# Mutations in a nanobody against a Bacillus cereus group-specific protein

The target is the group-specific protein from the Bacillus cereus group: MKQVKHNDFYFGKVKWNEMFEDELDLVNALKLIEIDKFKKNCNGYEFIEGFQKTLMRKGELSKPQMTQLKRLAKQVYKYHNNL

The starting nanobody, numbered sequentially along its chain, is: QVQLVESGGGLVQAGGSLRLSCAASGRTFGILYMGWFRQAPGKERESVAAITGSGSKTHYADSVKGRFTISRDNSKNTVYLQMNSLKPEDTAVYYCAASRRFRGLTEENVNYWGQGTQVTVSS

Predicted complex (target, then binder):
Amino acid sequence: MKQVKHNDFYFGKVKWNEMFEDELDLVNALKLIEIDKFKKNCNGYEFIEGFQKTLMRKGELSKPQMTQLKRLAKQVYKYHNNL
Amino acid sequence: QVQLVESGGGLVQAGGSLRLSCAASGRTFGILYMGWFRQAPGKERESVAAITGSGSKTHYADSVKGRFTISRDNSKNTVYLQMNSLKPEDTAVYYCAASRRFRGLTEENVNYWGQGTQVTVSS
Repeated sequence: MKQVKHNDFYFGKVKWNEMFEDELDLVNALKLIEIDKFKKNCNGYEFIEGFQKTLMRKGELSKPQMTQLKRLAKQVYKYHNNL
Repeated sequence: QVQLVESGGGLVQAGGSLRLSCAASGRTFGILYMGWFRQAPGKERESVAAITGSGSKTHYADSVKGRFTISRDNSKNTVYLQMNSLKPEDTAVYYCAASRRFRGLTEENVNYWGQGTQVTVSS
């Protein structure tokens, strides 16, 4: 018997602003990642860790850093939803 | 898992004010899209107000705009509903709700419900 399930990760077809209301919510979600748990299962954790450090030091991300965070939005979403 | 506990309900005269609180447990409170629903006797449960995880955006039912204000304090894991200029038609059980979705709060996407708190507005 073949089991057909929707892929909870089909958000890959969806832009970052369809996963998060705005940049403030994406940054909020980034801040709340427990980096040691994130490292175990997610590509791009070095960027996430770096962005967290930048936020702690400077309070904001640069425009290029925000662009890269948007590219990683699916990984941030998956982490918080246990996907 | 998240547990939601409402407080602040009670009896109030029309024109009065009441502040509901929803205390949340869990480490992911700050990412949850949260809000309030209400259900009057014999009616379907309806959305009242919602707020994004960061607090960046709020939404209100037309019937409460200008009278109710939703807010959150992520350092206290608490969402508030300030209800002013209360009317008898605001009488209902008010439920705190939370969703792990980051866009829109609808009854269908709510992951966690509180047990509800009664608000009764006398004329």

All structures and binding effects described here are computed, not measured.

## R27Y, S56Y and R103N

The mutant combining R27Y, S56Y and R103N ranks lower than the starting design, which remains the baseline. Originally, binder R27 in CDR1 lies near the like charge of target K37, S56 in CDR2 hydrogen-bonds to target D22 and rests against L24, and R103 in CDR3 contacts target E18 and hydrogen-bonds to the N17 backbone. The mutant cannot be placed reliably on the target, and no single mutation can be blamed.

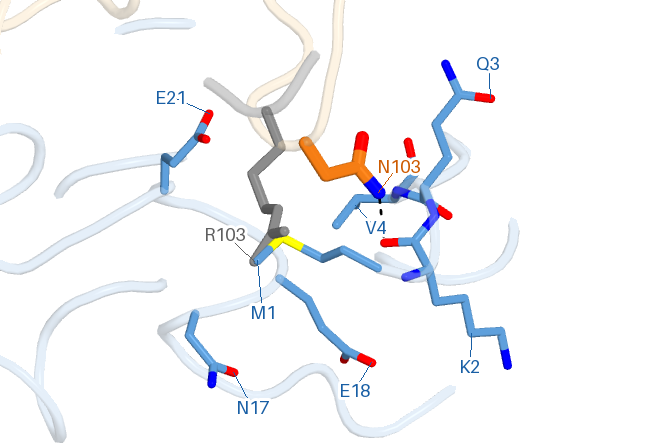
Binder R103N, with the old side chain gray, the new one orange and target residues, including N17, E18 and E21, blue. Only one of the repeated predictions is pictured each time, with dashes for its possible hydrogen bonds; the discussion ignores those that don't recur across predictions.

## G30K

G30K is predicted to be deleterious. Binder G30, in CDR1, makes a backbone hydrogen bond to target N28. A long, charged side chain may be hard to fit here, although the mutant's binding mode is too uncertain to confirm this.

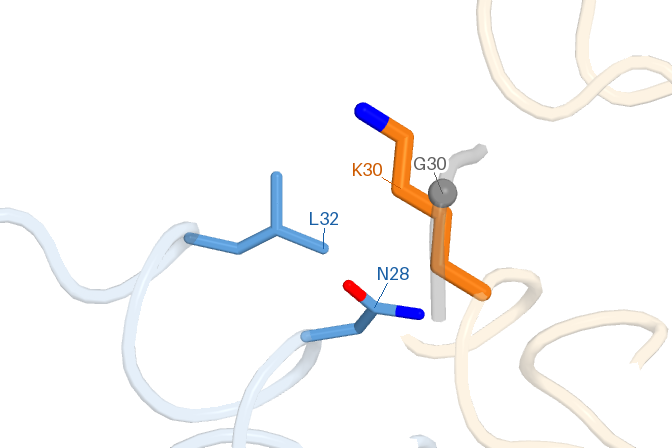
Binder G30K beside target N28 and L32.

## G53D, R101N and F102S

Together, G53D, R101N and F102S are expected to hurt. In the baseline, G53 in CDR2 only grazes target D25 and N28, and R101 in CDR3 brushes target Y77, whereas binder F102 nestles against target F20, Y77 and H80. Losing that ring is a plausible cause, but the mutant has no dependable modelled complex and the effects cannot be separated.

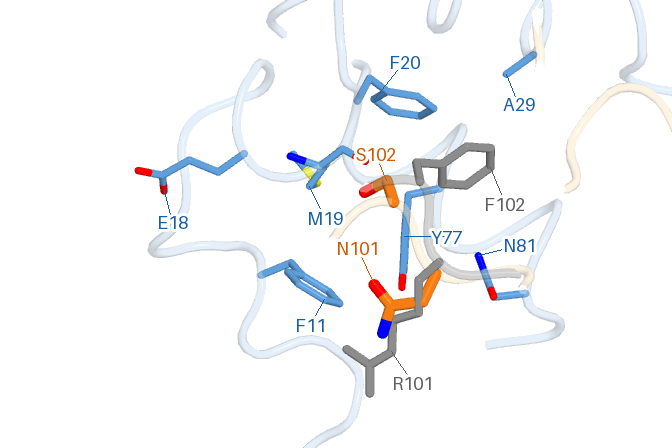
Binder F102S and R101N, laid onto the earlier pose, near target residues including F20, A29 and Y77.

## F102N

On its own, F102N ranks lower. It puts a small polar amide in place of the phenyl ring that meets target F20, Y77 and H80. No reliable placement emerges, but the result suggests that this aromatic patch prefers a large nonpolar partner.

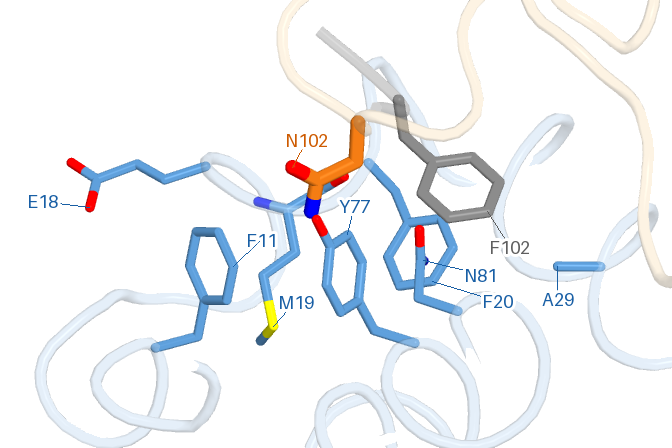
Binder F102N, laid onto the earlier pose, with target residues including M19, F20 and Y77.

## G30S, T52S and N111D

The mutant carrying G30S, T52S and N111D is predicted to bind more tightly and becomes the baseline. Binder S30 gives up the backbone hydrogen bond to target N28 and only skims N28 and L32. Binder S52, in CDR2, keeps threonine's contact with target E21 but not with D25, while CDR3 position 111 has no steady contact before or after.

Elsewhere, binder R103 gains a salt bridge to target E21 and binder I31 reaches target N28, while binder S54 and S56 lose their respective packing against target N28 and L24. The salt bridge may contribute, but the credit belongs to the mutations as a set.

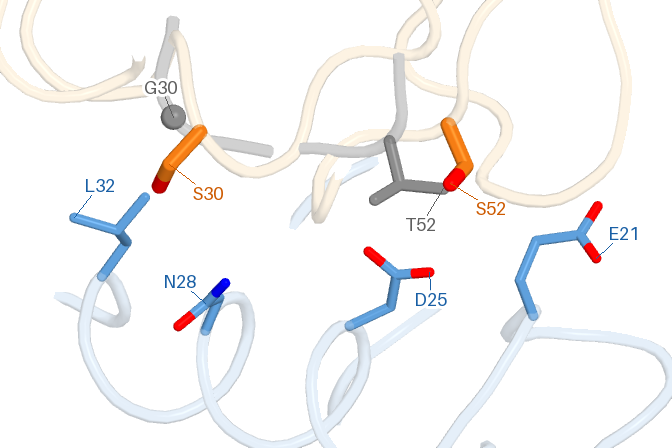
Binder T52S and G30S with target E21, D25, N28 and L32.

## M34V

M34V is predicted to be beneficial and is carried forward. Neither residue at this CDR1 position contacts the target steadily, yet binder R27 now lies against target L32. The shorter, branched valine may act indirectly, by changing how the loop sits.

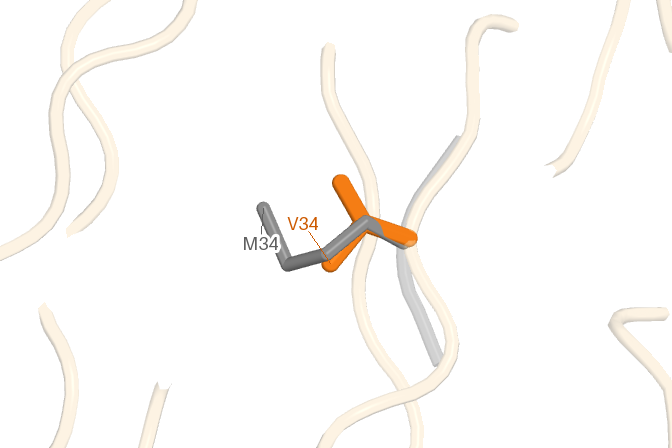
Binder M34V, with no target residue close enough to be drawn.

## G104R

The G104R mutant is predicted to bind more weakly. Binder G104, in CDR3, lightly touches target E21, but arginine finds no steady partner despite that nearby acid. Binder F102 gains contact with target A29, while binder Y33 loses a hydrogen bond to target E21. Added bulk may disturb a loop shape that glycine permits.

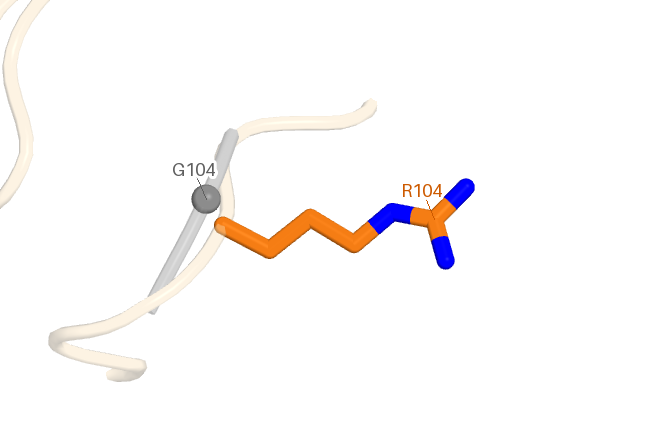
Binder G104R, with the old binder laid onto the new pose and no target residue near enough to draw.

## R27E, S52G and G104L

With R27E, S52G and G104L, the design ranks far lower and has no trustworthy placement. In the baseline, binder R27 lies against target L32 and E34, hydrogen-bonding to the L32 backbone and forming a salt bridge with E34. Glutamate there would probably repel that acid. The other mutations remove the serine side chain that meets target E21 and enlarge the glycine that grazes it, so any of them could contribute.

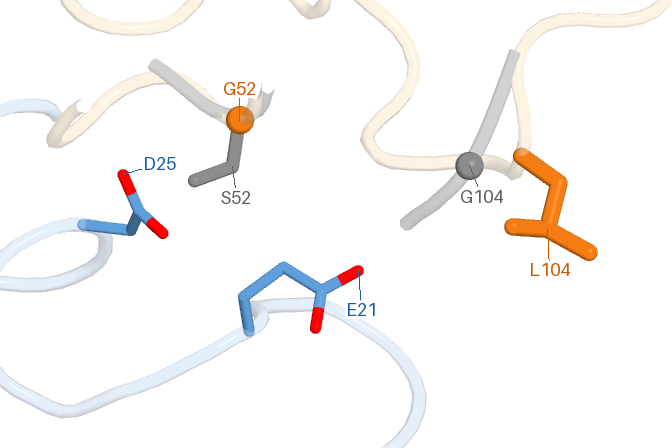
Binder G104L and S52G, laid onto the earlier pose, with target E21 and D25.

## S30G

The reversion S30G is predicted to be strongly deleterious. Binder S30 only brushes target L32, and glycine restores the backbone hydrogen bond to target N28. Packing also returns between binder S54 and target D25 and N28, and between binder S56 and target L24. However, binder R27 loses its hydrogen bond and packing with target L32, and binder I31 leaves target N28. Serine therefore seems to matter through how it positions CDR1.

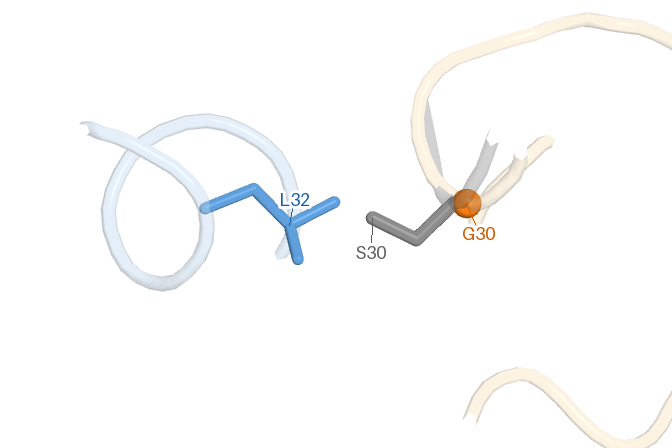
Binder S30G near target L32, with the old binder laid onto the new pose.

## Y33L

Y33L is expected to hurt considerably. Binder Y33, in CDR1, leans on target E21 and hydrogen-bonds to it. Leucine has a branched shape and no polar group to offer the carboxylate, but without a reliable complex the cause remains open.

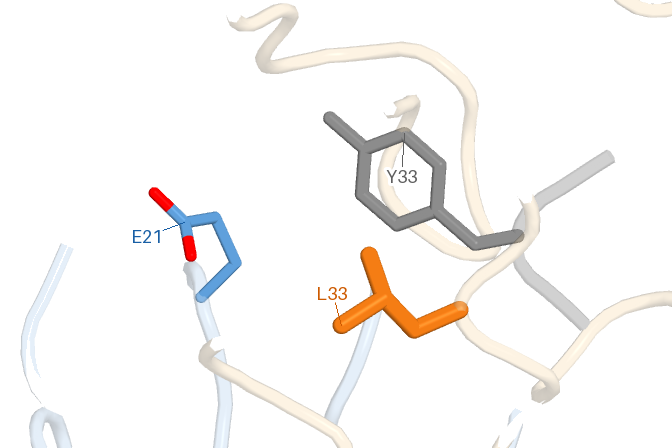
Binder Y33L beside target E21.

## R103K

R103K ranks higher and joins the baseline. Lysine preserves the hydrogen bond to the target N17 backbone and the packing along target E18, F20 and E21, but drops arginine's contact with M19 and salt bridge to E21. Binder R100 meanwhile gains a hydrogen bond to target N81. The salt bridge appears dispensable, and the slimmer cation may let CDR3 settle more favorably.

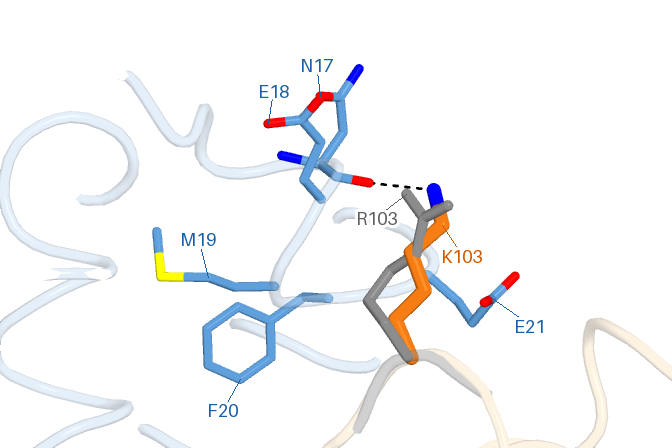
Binder R103K with target N17 through E21, the old binder laid onto the new pose.

## I31T

The I31T mutant is predicted to bind much more weakly. Binder I31, in CDR1, fits among target N28, A29, L32 and H80, all on helices. Threonine keeps the branching but is smaller and polar, so it probably covers this site less well. Its own contacts cannot be assigned with confidence.

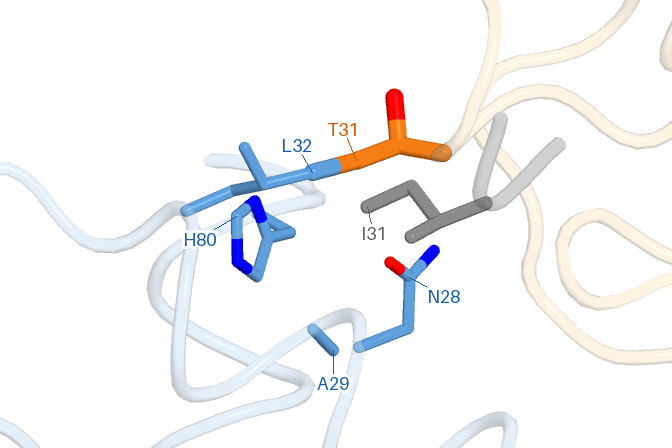
Binder I31T among target N28, A29, L32 and H80.

## I31Y

I31Y ranks far lower, with no well-defined binding mode. Tyrosine may be too large for the space that isoleucine fills between target N28, A29, L32 and H80. Taken with threonine, this suggests that the site selects for both size and nonpolar character.

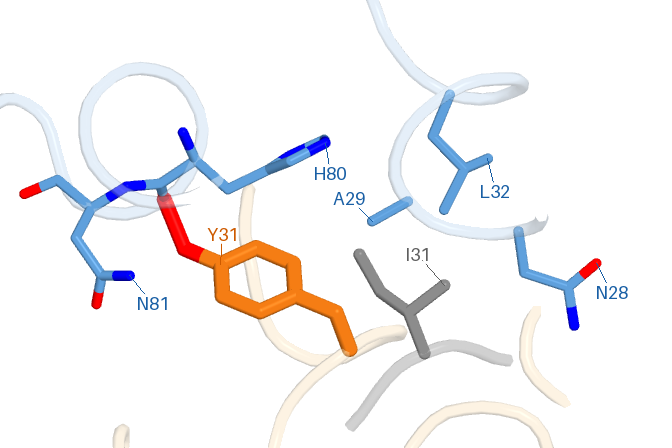
Binder I31Y among target N28, A29, L32, H80 and N81.

## R100D

R100D is predicted to be deleterious. Binder R100, in CDR3, hydrogen-bonds to target N81 through both backbone and side chain, whereas aspartate makes only glancing contact with target H6, Y77 and N81. Hydrogen bonds appear from binder R27, S30 and S52 to target H80, N28 and D25, respectively, and binder I31 loses contact with target N28. The new bonds apparently fail to make up for these losses.

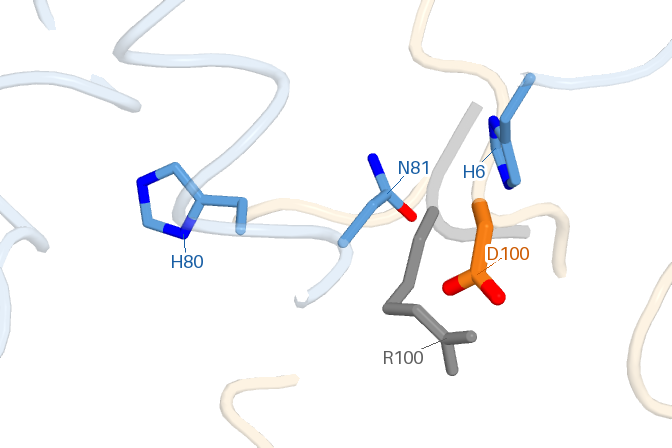
Binder R100D with target H6, H80 and N81.

## Y33A

Y33A is expected to hurt. In this baseline, binder Y33 rests against target E21 without the earlier hydrogen bond. Alanine makes no lasting contact, and the side-chain hydrogen bond from binder R100 to target N81 also disappears, although these losses need not be the cause.

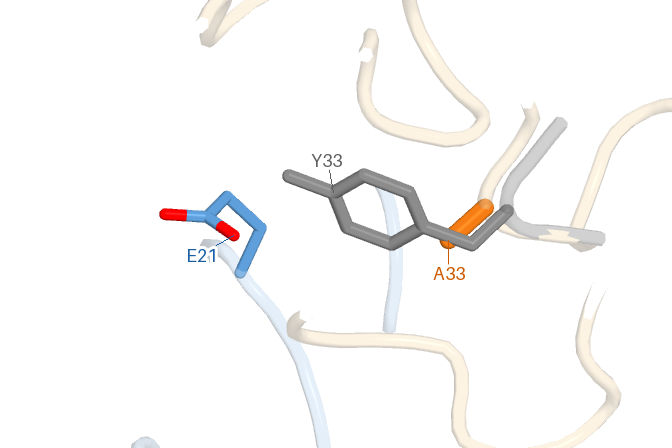
Binder Y33A beside target E21.

## Y33P

Y33P is expected to help and is kept. Like alanine, proline loses the contact with target E21 and the bond from binder R100 to target N81, so those losses cannot explain the opposite outcomes. Here, however, binder K103 gains a backbone-to-backbone hydrogen bond with target M19. Proline's constrained backbone may favor a loop arrangement that leucine and alanine do not.

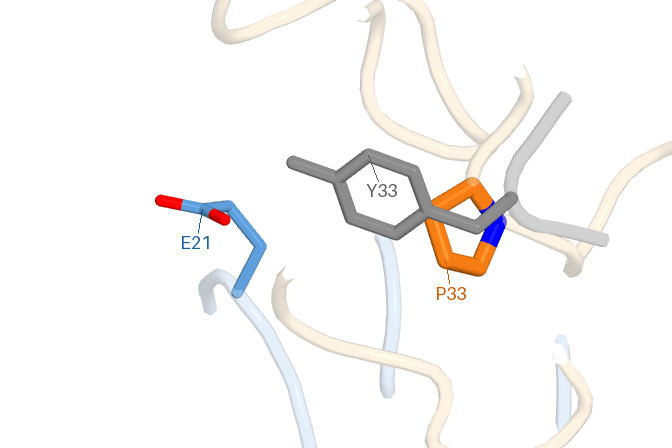
Binder Y33P beside target E21.

## What this target wants from a binder

The best design carries G30S, Y33P, M34V, T52S, R103K and N111D, ranks far higher than the start and has a confidently predicted interface. Its sequence is: QVQLVESGGGLVQAGGSLRLSCAASGRTFSILPVGWFRQAPGKERESVAAISGSGSKTHYADSVKGRFTISRDNSKNTVYLQMNSLKPEDTAVYYCAASRRFKGLTEENVDYWGQGTQVTVSS

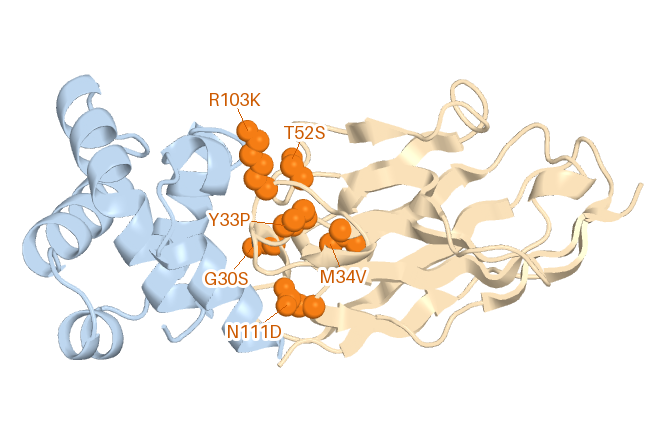
The final complex, with the target pale blue, the binder pale orange and side chains that differ from the start as orange spheres.

The predictions favor nonpolar anchors on either side of target H80: a medium-sized aliphatic residue at binder position 31, against target N28, A29 and L32, and an aromatic ring at 102, against target F20 and Y77.

Around these anchors, they favor long basic side chains that can donate hydrogen bonds. Binder K103 follows target N17 to E21, binder R27 reaches target L32 and E34, and binder R100 bonds to target H80 and N81. Small hydroxyl residues at binder positions 52, 54 and 56 meet the acidic target E21, D22 and D25. Binder D111 ends up hydrogen-bonded to target K2 and H6, although neither it nor these serines are tested alone.

Residues with little direct contact also count, probably through loop shape: the predictions favor binder S30, P33, V34 and G104. They disfavor threonine or tyrosine at 31, a small polar residue at 102, aspartate at 100, bulk at 104, leucine or alanine at 33, and lysine or a return to glycine at 30.